Nanobody design against a bacterial ATP synthase delta/epsilon subunit

The target is a bacterial ATP synthase F1 complex delta/epsilon subunit N-terminal domain-containing protein.

Target sequence: MKEFSLTVSSPDGNIFSGKAVFLSLRGADGDLAVLADHAPFVTSVQPCICCFELQDGTEKALRIGGGLLTVAKNNVTLLSSSCTEEKTE

Starting nanobody (both chains numbered sequentially): QVQLVESGGGLVQAGGTLKLSCAASGSISSFLAMAWYRQAPGKQRELVASILRDGFTEYADSVKGRFTISKDNAENTLYLRMNSLKPEDTAVYYCKAREQGYDSVASYWGQGTQVTVSS

Computed backbone of the complex, before any changes:
Amino acid sequence: MKEFSLTVSSPDGNIFSGKAVFLSLRGADGDLAVLADHAPFVTSVQPCICCFELQDGTEKALRIGGGLLTVAKNNVTLLSSSCTEEKTE
Amino acid sequence: QVQLVESGGGLVQAGGTLKLSCAASGSISSFLAMAWYRQAPGKQRELVASILRDGFTEYADSVKGRFTISKDNAENTLYLRMNSLKPEDTAVYYCKAREQGYDSVASYWGQGTQVTVSS
Repeated sequence: MKEFSLTVSSPDGNIFSGKAVFLSLRGADGDLAVLADHAPFVTSVQPCICCFELQDGTEKALRIGGGLLTVAKNNVTLLSSSCTEEKTE
Repeated sequence: QVQLVESGGGLVQAGGTLKLSCAASGSISSFLAMAWYRQAPGKQRELVASILRDGFTEYADSVKGRFTISKDNAENTLYLRMNSLKPEDTAVYYCKAREQGYDSVASYWGQGTQVTVSS
């Protein structure tokens, strides 16, 4: 599966930097998801659970505050006011 | 809680076609994404194809052009049409769905269906 670069940062530092195959979160207009080769866009994000998946099947979940998601050229950046790890089910 | 049940696997000659189905016990229209994974003997499970709620799809390079993921919200079923099958496509195929909840993120997995491609 094609990967995109994912960076997740908060005021406390870089929370994640690596490759992912899937990302979901809640944007300004509702829940959204990102795969590789997604069309470029920028959206504000609402407080939510952000989930992403790595190529090896590892799933990660983060409880995030509001922030900004930028998707461009298979580079995905999430800046959030707060970030804590959450268990996936 | 949603249950996913795969079907449509079997034994097929190389170059053949199979269509896998994944029936959900509830509505699939609200899932953020659904996907097919596969696991061959001695290998890690790999993502084969994904479809987002809005219909955007992505494929592994090894299956692009041969496999098609689709879904039918009215029948609550995810499909994988596999054309031009090769022995290296032999694996157990799993259906996965992703749901965003208020207080959690949930993923649901099927039990898998075996696909065997003979030369």

All structures and binding outcomes here come from computational prediction, not from measurement.

Step 1. With L52F+R53G, predicted affinity falls sharply. In the parent sequence, CDR2 residue Leu52 rests against target Ala33 and Leu35, while Arg53 hydrogen-bonds to the backbone of target Asp31. The variant cannot be placed reliably. Phenylalanine may be too bulky, and glycine has no side chain to donate a hydrogen bond.

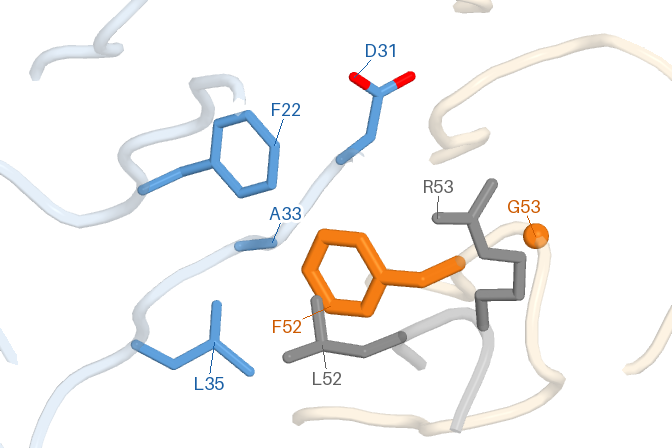
L52F+R53G near target Phe22, Asp31, Ala33 and Leu35, with old side chains gray, new ones orange and target residues blue. The close-ups each come from a single predicted structure, whose polar contacts are dashed; some don't hold up in repeat predictions, and the text doesn't count them.

Step 2. R98Y+Q100Y gives a large predicted loss. In CDR3, Arg98 lies against target Phe22 and forms salt bridges with target Glu53 and Glu59; Gln100 touches target Asp31 and hydrogen-bonds to the Ile49 backbone. No convincing complex emerges with the tyrosines, which remove a positive charge and may crowd these strands.

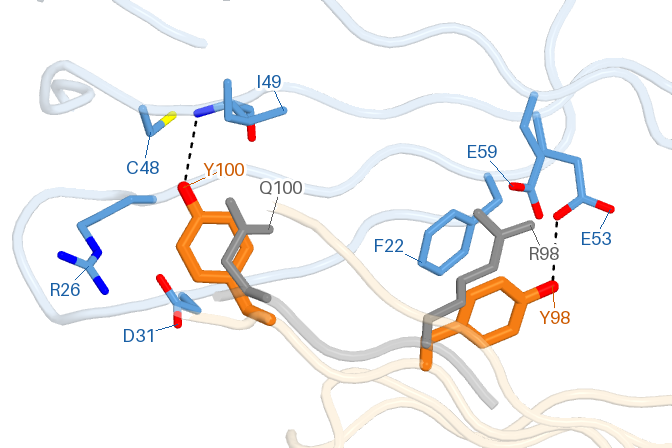
R98Y+Q100Y near target Phe22, Asp31, Ile49, Glu53 and Glu59.

Step 3. R98F+Y102P underperforms badly in silico, with no dependable binding mode. Phenylalanine cannot reproduce the salt bridges of binder Arg98. Binder Tyr102 has no consistent target contact to lose, but proline could distort the CDR3 backbone.

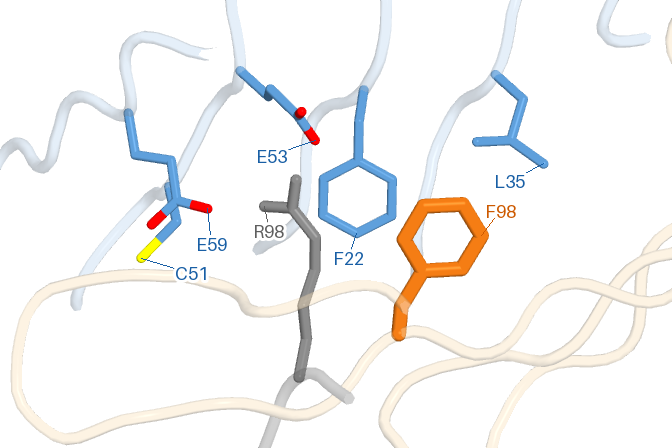
R98F near target Phe22, Cys51, Glu53 and Glu59.

Step 4. L52K+R53L brings a steep predicted loss and an uncertain placement. Lysine would put a charge against nonpolar target Ala33 and Leu35, and leucine cannot replace the hydrogen bond from binder Arg53 to the target backbone. Either could be responsible.

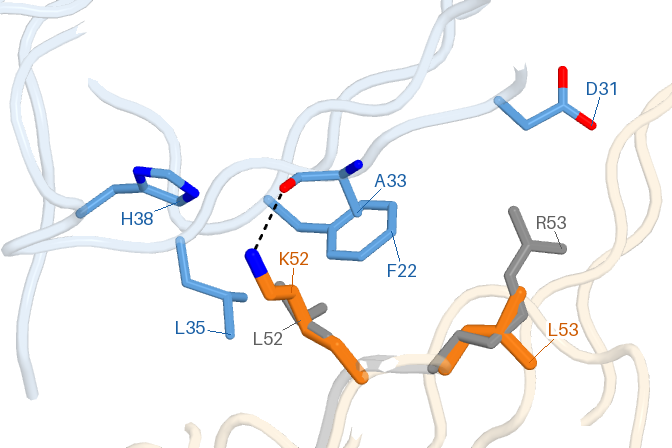
L52K+R53L near target Asp31, Ala33, Leu35 and His38.

Step 5. For L52S+F56I+D103N, predicted affinity falls a long way, and the complex is unresolved. Binder Leu52 and Phe56 both cover target Leu35, so shrinking them plausibly uncovers a hydrophobic patch. Asp103 in CDR3 only grazes target Ile49 and Arg63 in this parent sequence.

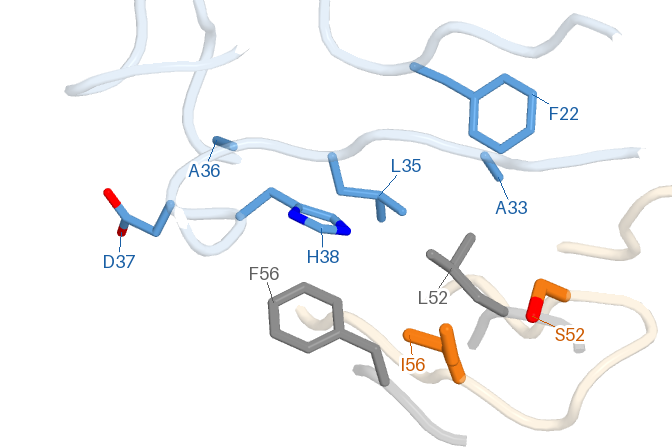
L52S and F56I near target Ala33, Leu35 and His38.

Step 6. Y59F+R98H yields a predicted gain and becomes the parent sequence. Binder His98 gives up the salt bridges of arginine but stays against target Phe22, adds contact with Cys51 and hydrogen-bonds to Ser24. A compact, polar ring seems to suit this spot. CDR2 position 59 only brushes target Met1 and Lys2 before and after, making His98 the likelier contributor.

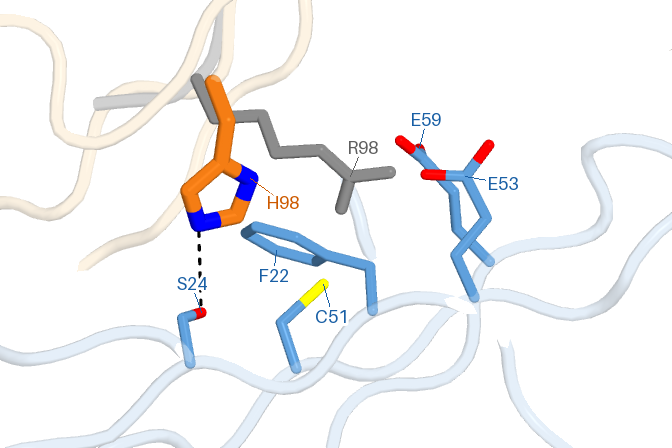
R98H near target Phe22, Ser24, Cys51, Glu53 and Glu59.

Step 7. E58W+F59W+S107N leaves predicted affinity essentially unchanged and is not kept. Binder Glu58 touches target Met1 and Leu35 and sits near the like-charged Asp37. Trp58 removes that charge and lies against target Lys2, Leu35 and Ala36, while Trp59 makes no lasting contact. In CDR3, Asn107 turns a marginal contact with target Glu59 into a hydrogen bond, and framework Gln44 reaches target Asp56. These new contacts bring no net benefit.

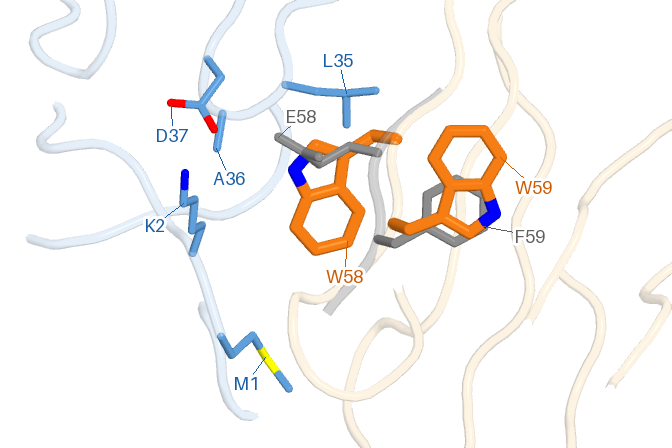
E58W and F59W near target Met1, Lys2, Leu35, Ala36 and Asp37.

Step 8. F59Y+H98Y produces a large predicted loss, with no trustworthy complex. Binder Tyr59 merely restores the starting residue, which points to Tyr98. Tyrosine and phenylalanine have now both accompanied collapse at this position, suggesting that the space beside target Phe22, Ser24 and Cys51 accepts histidine or flexible arginine but not a six-membered ring.

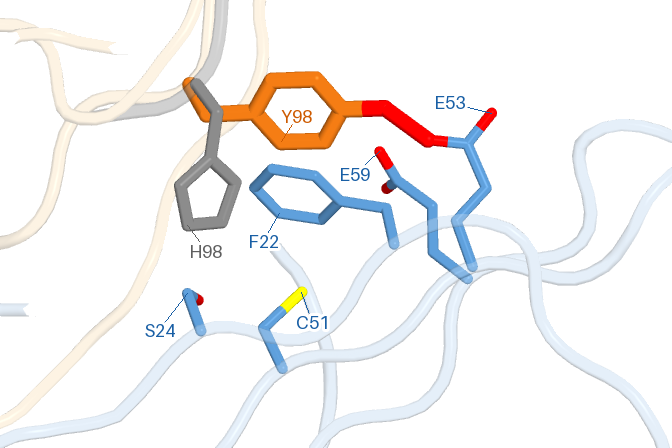
H98Y near target Phe22, Ser24, Cys51, Glu53 and Glu59.

Step 9. L52Y+R53K+Q100F underperforms severely in silico and cannot be positioned with confidence. Phenylalanine cannot make the hydrogen bonds that binder Gln100 now forms with target Ser24 and the Ile49 backbone, and Tyr52 may overfill the leucine's site. Binder Arg53 only skims target Asp31 in this parent sequence, so its replacement seems less suspect.

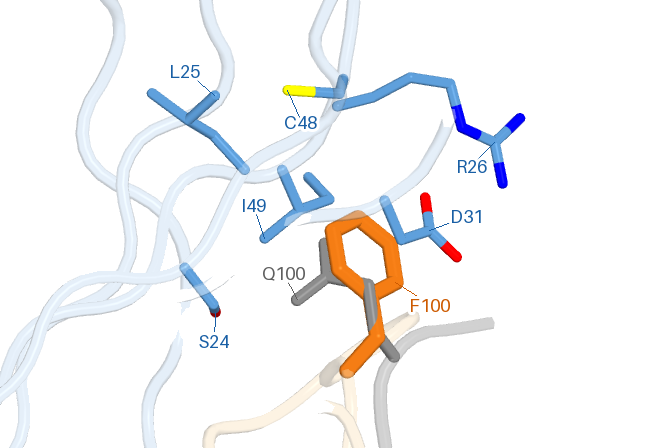
Q100F near target Ser24, Arg26, Asp31 and Ile49.

Step 10. With F56W+K96Y+Q100N, predicted affinity falls, although the complex still holds together. Binder Trp56 keeps target Leu35 and His38 and adds Asp37; nearby, binder Leu52 reaches target Val34 and binder Asp54 hydrogen-bonds to His38. In CDR3, however, Tyr96 trades the salt bridges of lysine with target Glu53 and Glu59 for a hydrogen bond to Glu59. The shorter Asn100 keeps its hydrogen bonds but loses target Asp31, and binder Leu32 loses target Ala33. The missing charge pairing is a plausible main cost.

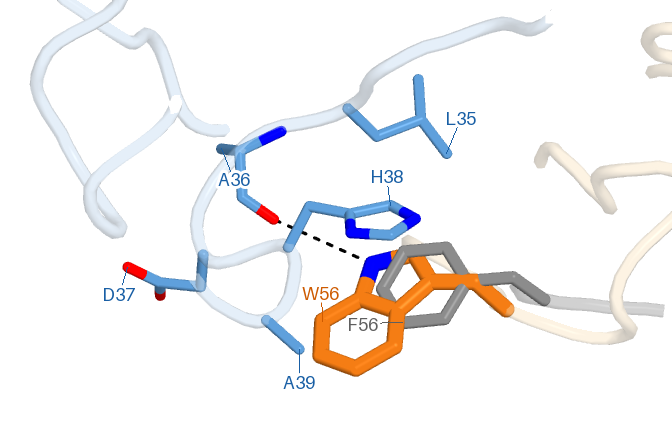
F56W near target Leu35, Asp37 and His38.

Step 11. L52V+K96S results in a heavy predicted loss and no settled binding mode. Serine is too short and uncharged to stand in for binder Lys96 at the target's glutamates, and valine may fall short of target Ala33 and Leu35.

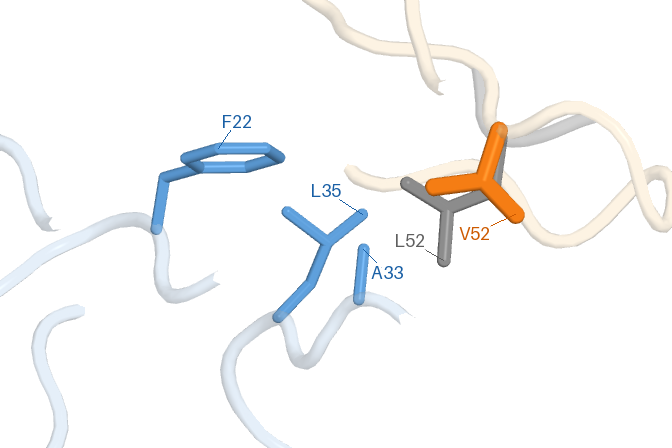
L52V, overlaid on the parent's pose, near target Phe22, Ala33 and Leu35.

Step 12. Under E58A+K96S+D103S, predicted affinity falls drastically and the placement is unreliable. The variant again lacks binder Lys96, and also the salt bridge that Asp103 now forms with target Arg63. Ala58 removes a negative charge near target Asp37, but any benefit is hidden by the combined result.

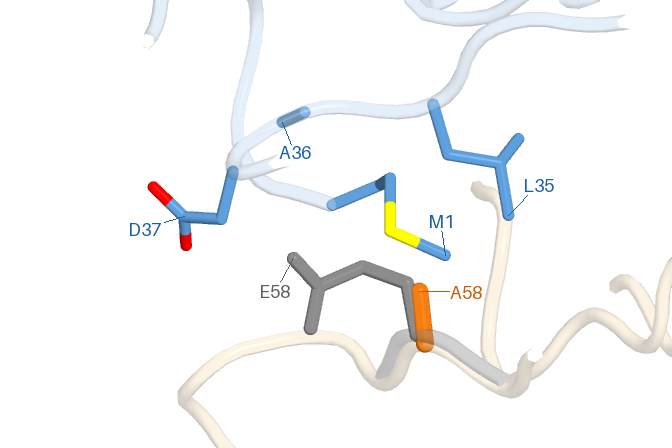
E58A, overlaid on the parent's pose, near target Met1, Leu35 and Asp37.

Step 13. Y102F+S104T performs about like the parent sequence in silico and is set aside. Binder Phe102 settles against target Arg26, which tyrosine scarcely reached, and Val105 gains target Cys51. Position 104 stays at the fringe of target Ile49. Extra packing here appears to matter little.

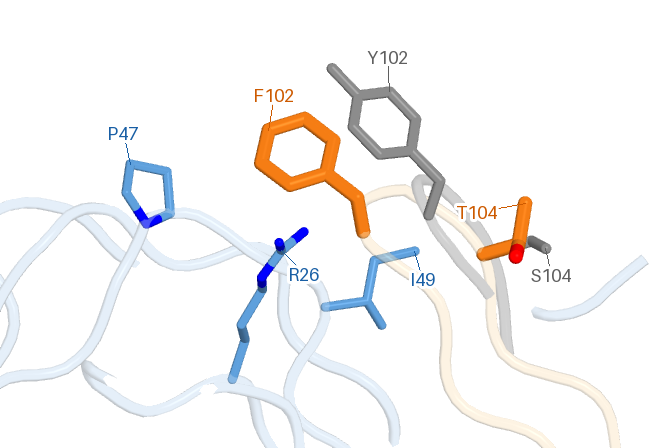
Y102F+S104T near target Arg26, Pro47 and Ile49.

Step 14. With Q100R+S104Y, predicted affinity rises, and both mutations are carried forward. Binder Arg100 keeps the hydrogen bonds of glutamine to target Ser24 and the Ile49 backbone, adds one to the Ser24 backbone, lies along Ser24, Leu25 and Asp31, and forms a salt bridge with Asp31. The backbone of binder Tyr102 now hydrogen-bonds to target Arg26, and Val105 touches target Cys51. Tyr104 hardly meets the target, so arginine's reach and charge are the likelier explanation.

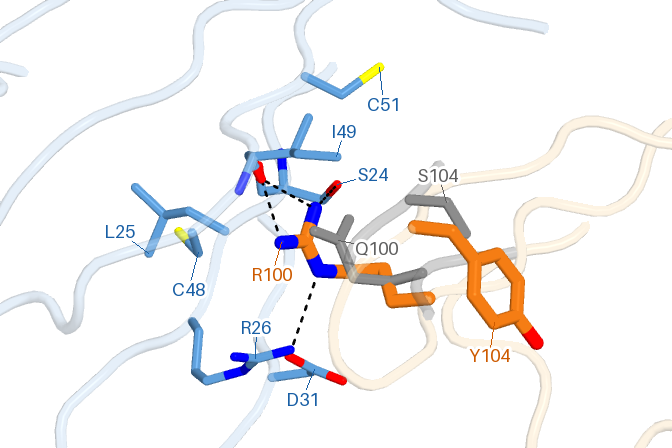
Q100R+S104Y near target Ser24, Leu25, Arg26, Asp31 and Ile49.

Step 15. S50T+R100D+Y102F causes a large predicted loss, leaving no credible complex. Aspartate at binder position 100 would face target Asp31 with the same charge and could not donate arginine's hydrogen bonds. Phe102 was tolerated in step 13, but Thr50, which adds a methyl group where CDR2 meets target Leu35, may share the blame.

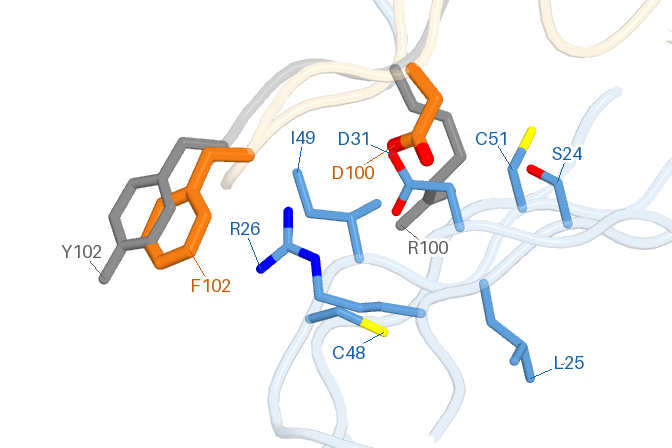
R100D and Y102F, overlaid on the parent's pose, near target Ser24, Arg26, Asp31 and Ile49.

Step 16. F59Y+S107N is neutral for predicted affinity, so the parent sequence stays. Binder position 59 remains peripheral, and both serine and asparagine at 107 hydrogen-bond to target Glu59. The indifference to Tyr59 supports His98 as the source of the gain in step 6.

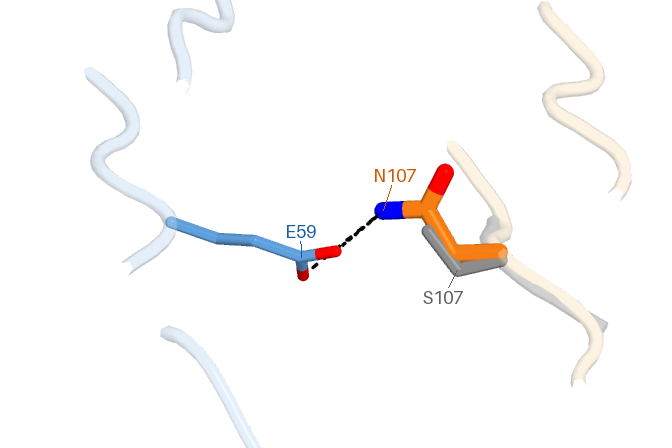
S107N near target Glu59.

Step 17. L32V+E58A+S107N outperforms the parent sequence in silico and is kept. In CDR1, Val32 retains target Asp31 and Leu32 but loses Ala33. Binder Ala58 keeps target Leu35, gives up Met1 and no longer presents a like charge to Asp37. Asn107 preserves the hydrogen bond to target Glu59, while binder His98 packs less against target Ser24. Relieved repulsion may help, but Trp58 also removed that charge without a net gain, so the contacts do not fully explain this result.

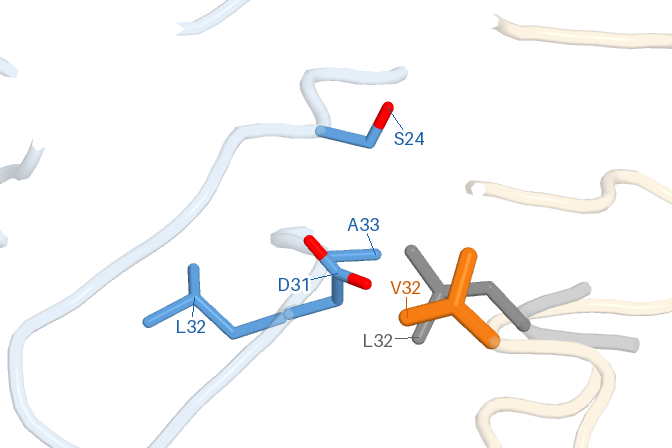
L32V near target Ser24, Asp31, Leu32 and Ala33.

The step 17 design is the best overall, with a confidently modelled interface and a large predicted gain over the start. It carries L32V+E58A+Y59F+R98H+Q100R+S104Y+S107N.

Final sequence: QVQLVESGGGLVQAGGTLKLSCAASGSISSFVAMAWYRQAPGKQRELVASILRDGFTAFADSVKGRFTISKDNAENTLYLRMNSLKPEDTAVYYCKAHERGYDYVANYWGQGTQVTVSS

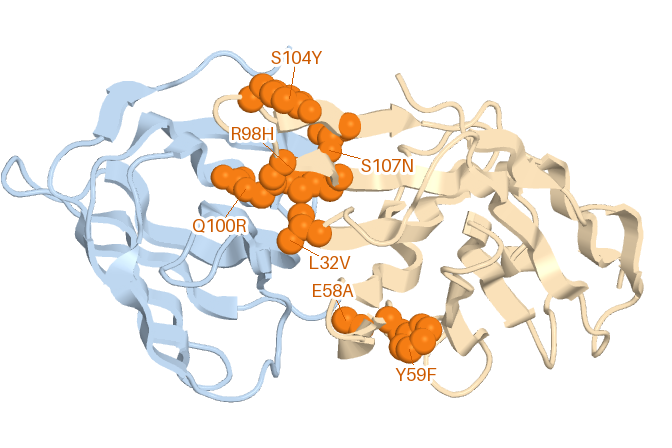
The final complex, with the target pale blue, the binder pale orange and side chains that differ from the start as orange spheres.

The predictions favor a CDR3 that meets the target's acidic strands with positive charge and hydrogen-bond donors: Lys96 for target Glu53 and Glu59, Arg100 for target Asp31, Ser24 and the Ile49 backbone, and compact His98 beside target Phe22 and Cys51. Binder Asp103 pairs with target Arg63, and framework Tyr37 hydrogen-bonds to target Glu53. CDR2 covers target Leu35 with Ser50, Leu52, Phe56 and Ala58. The best design has smaller, uncharged residues at binder positions 32 and 58, while 59, 102, 104 and 107 accept some variation.

The predictions disfavor tyrosine or phenylalanine at binder positions 98 and 100, an acid at 100, and replacement of Lys96 or Leu52. Because mutations were made in groups, most of these preferences remain inferences from recurring patterns.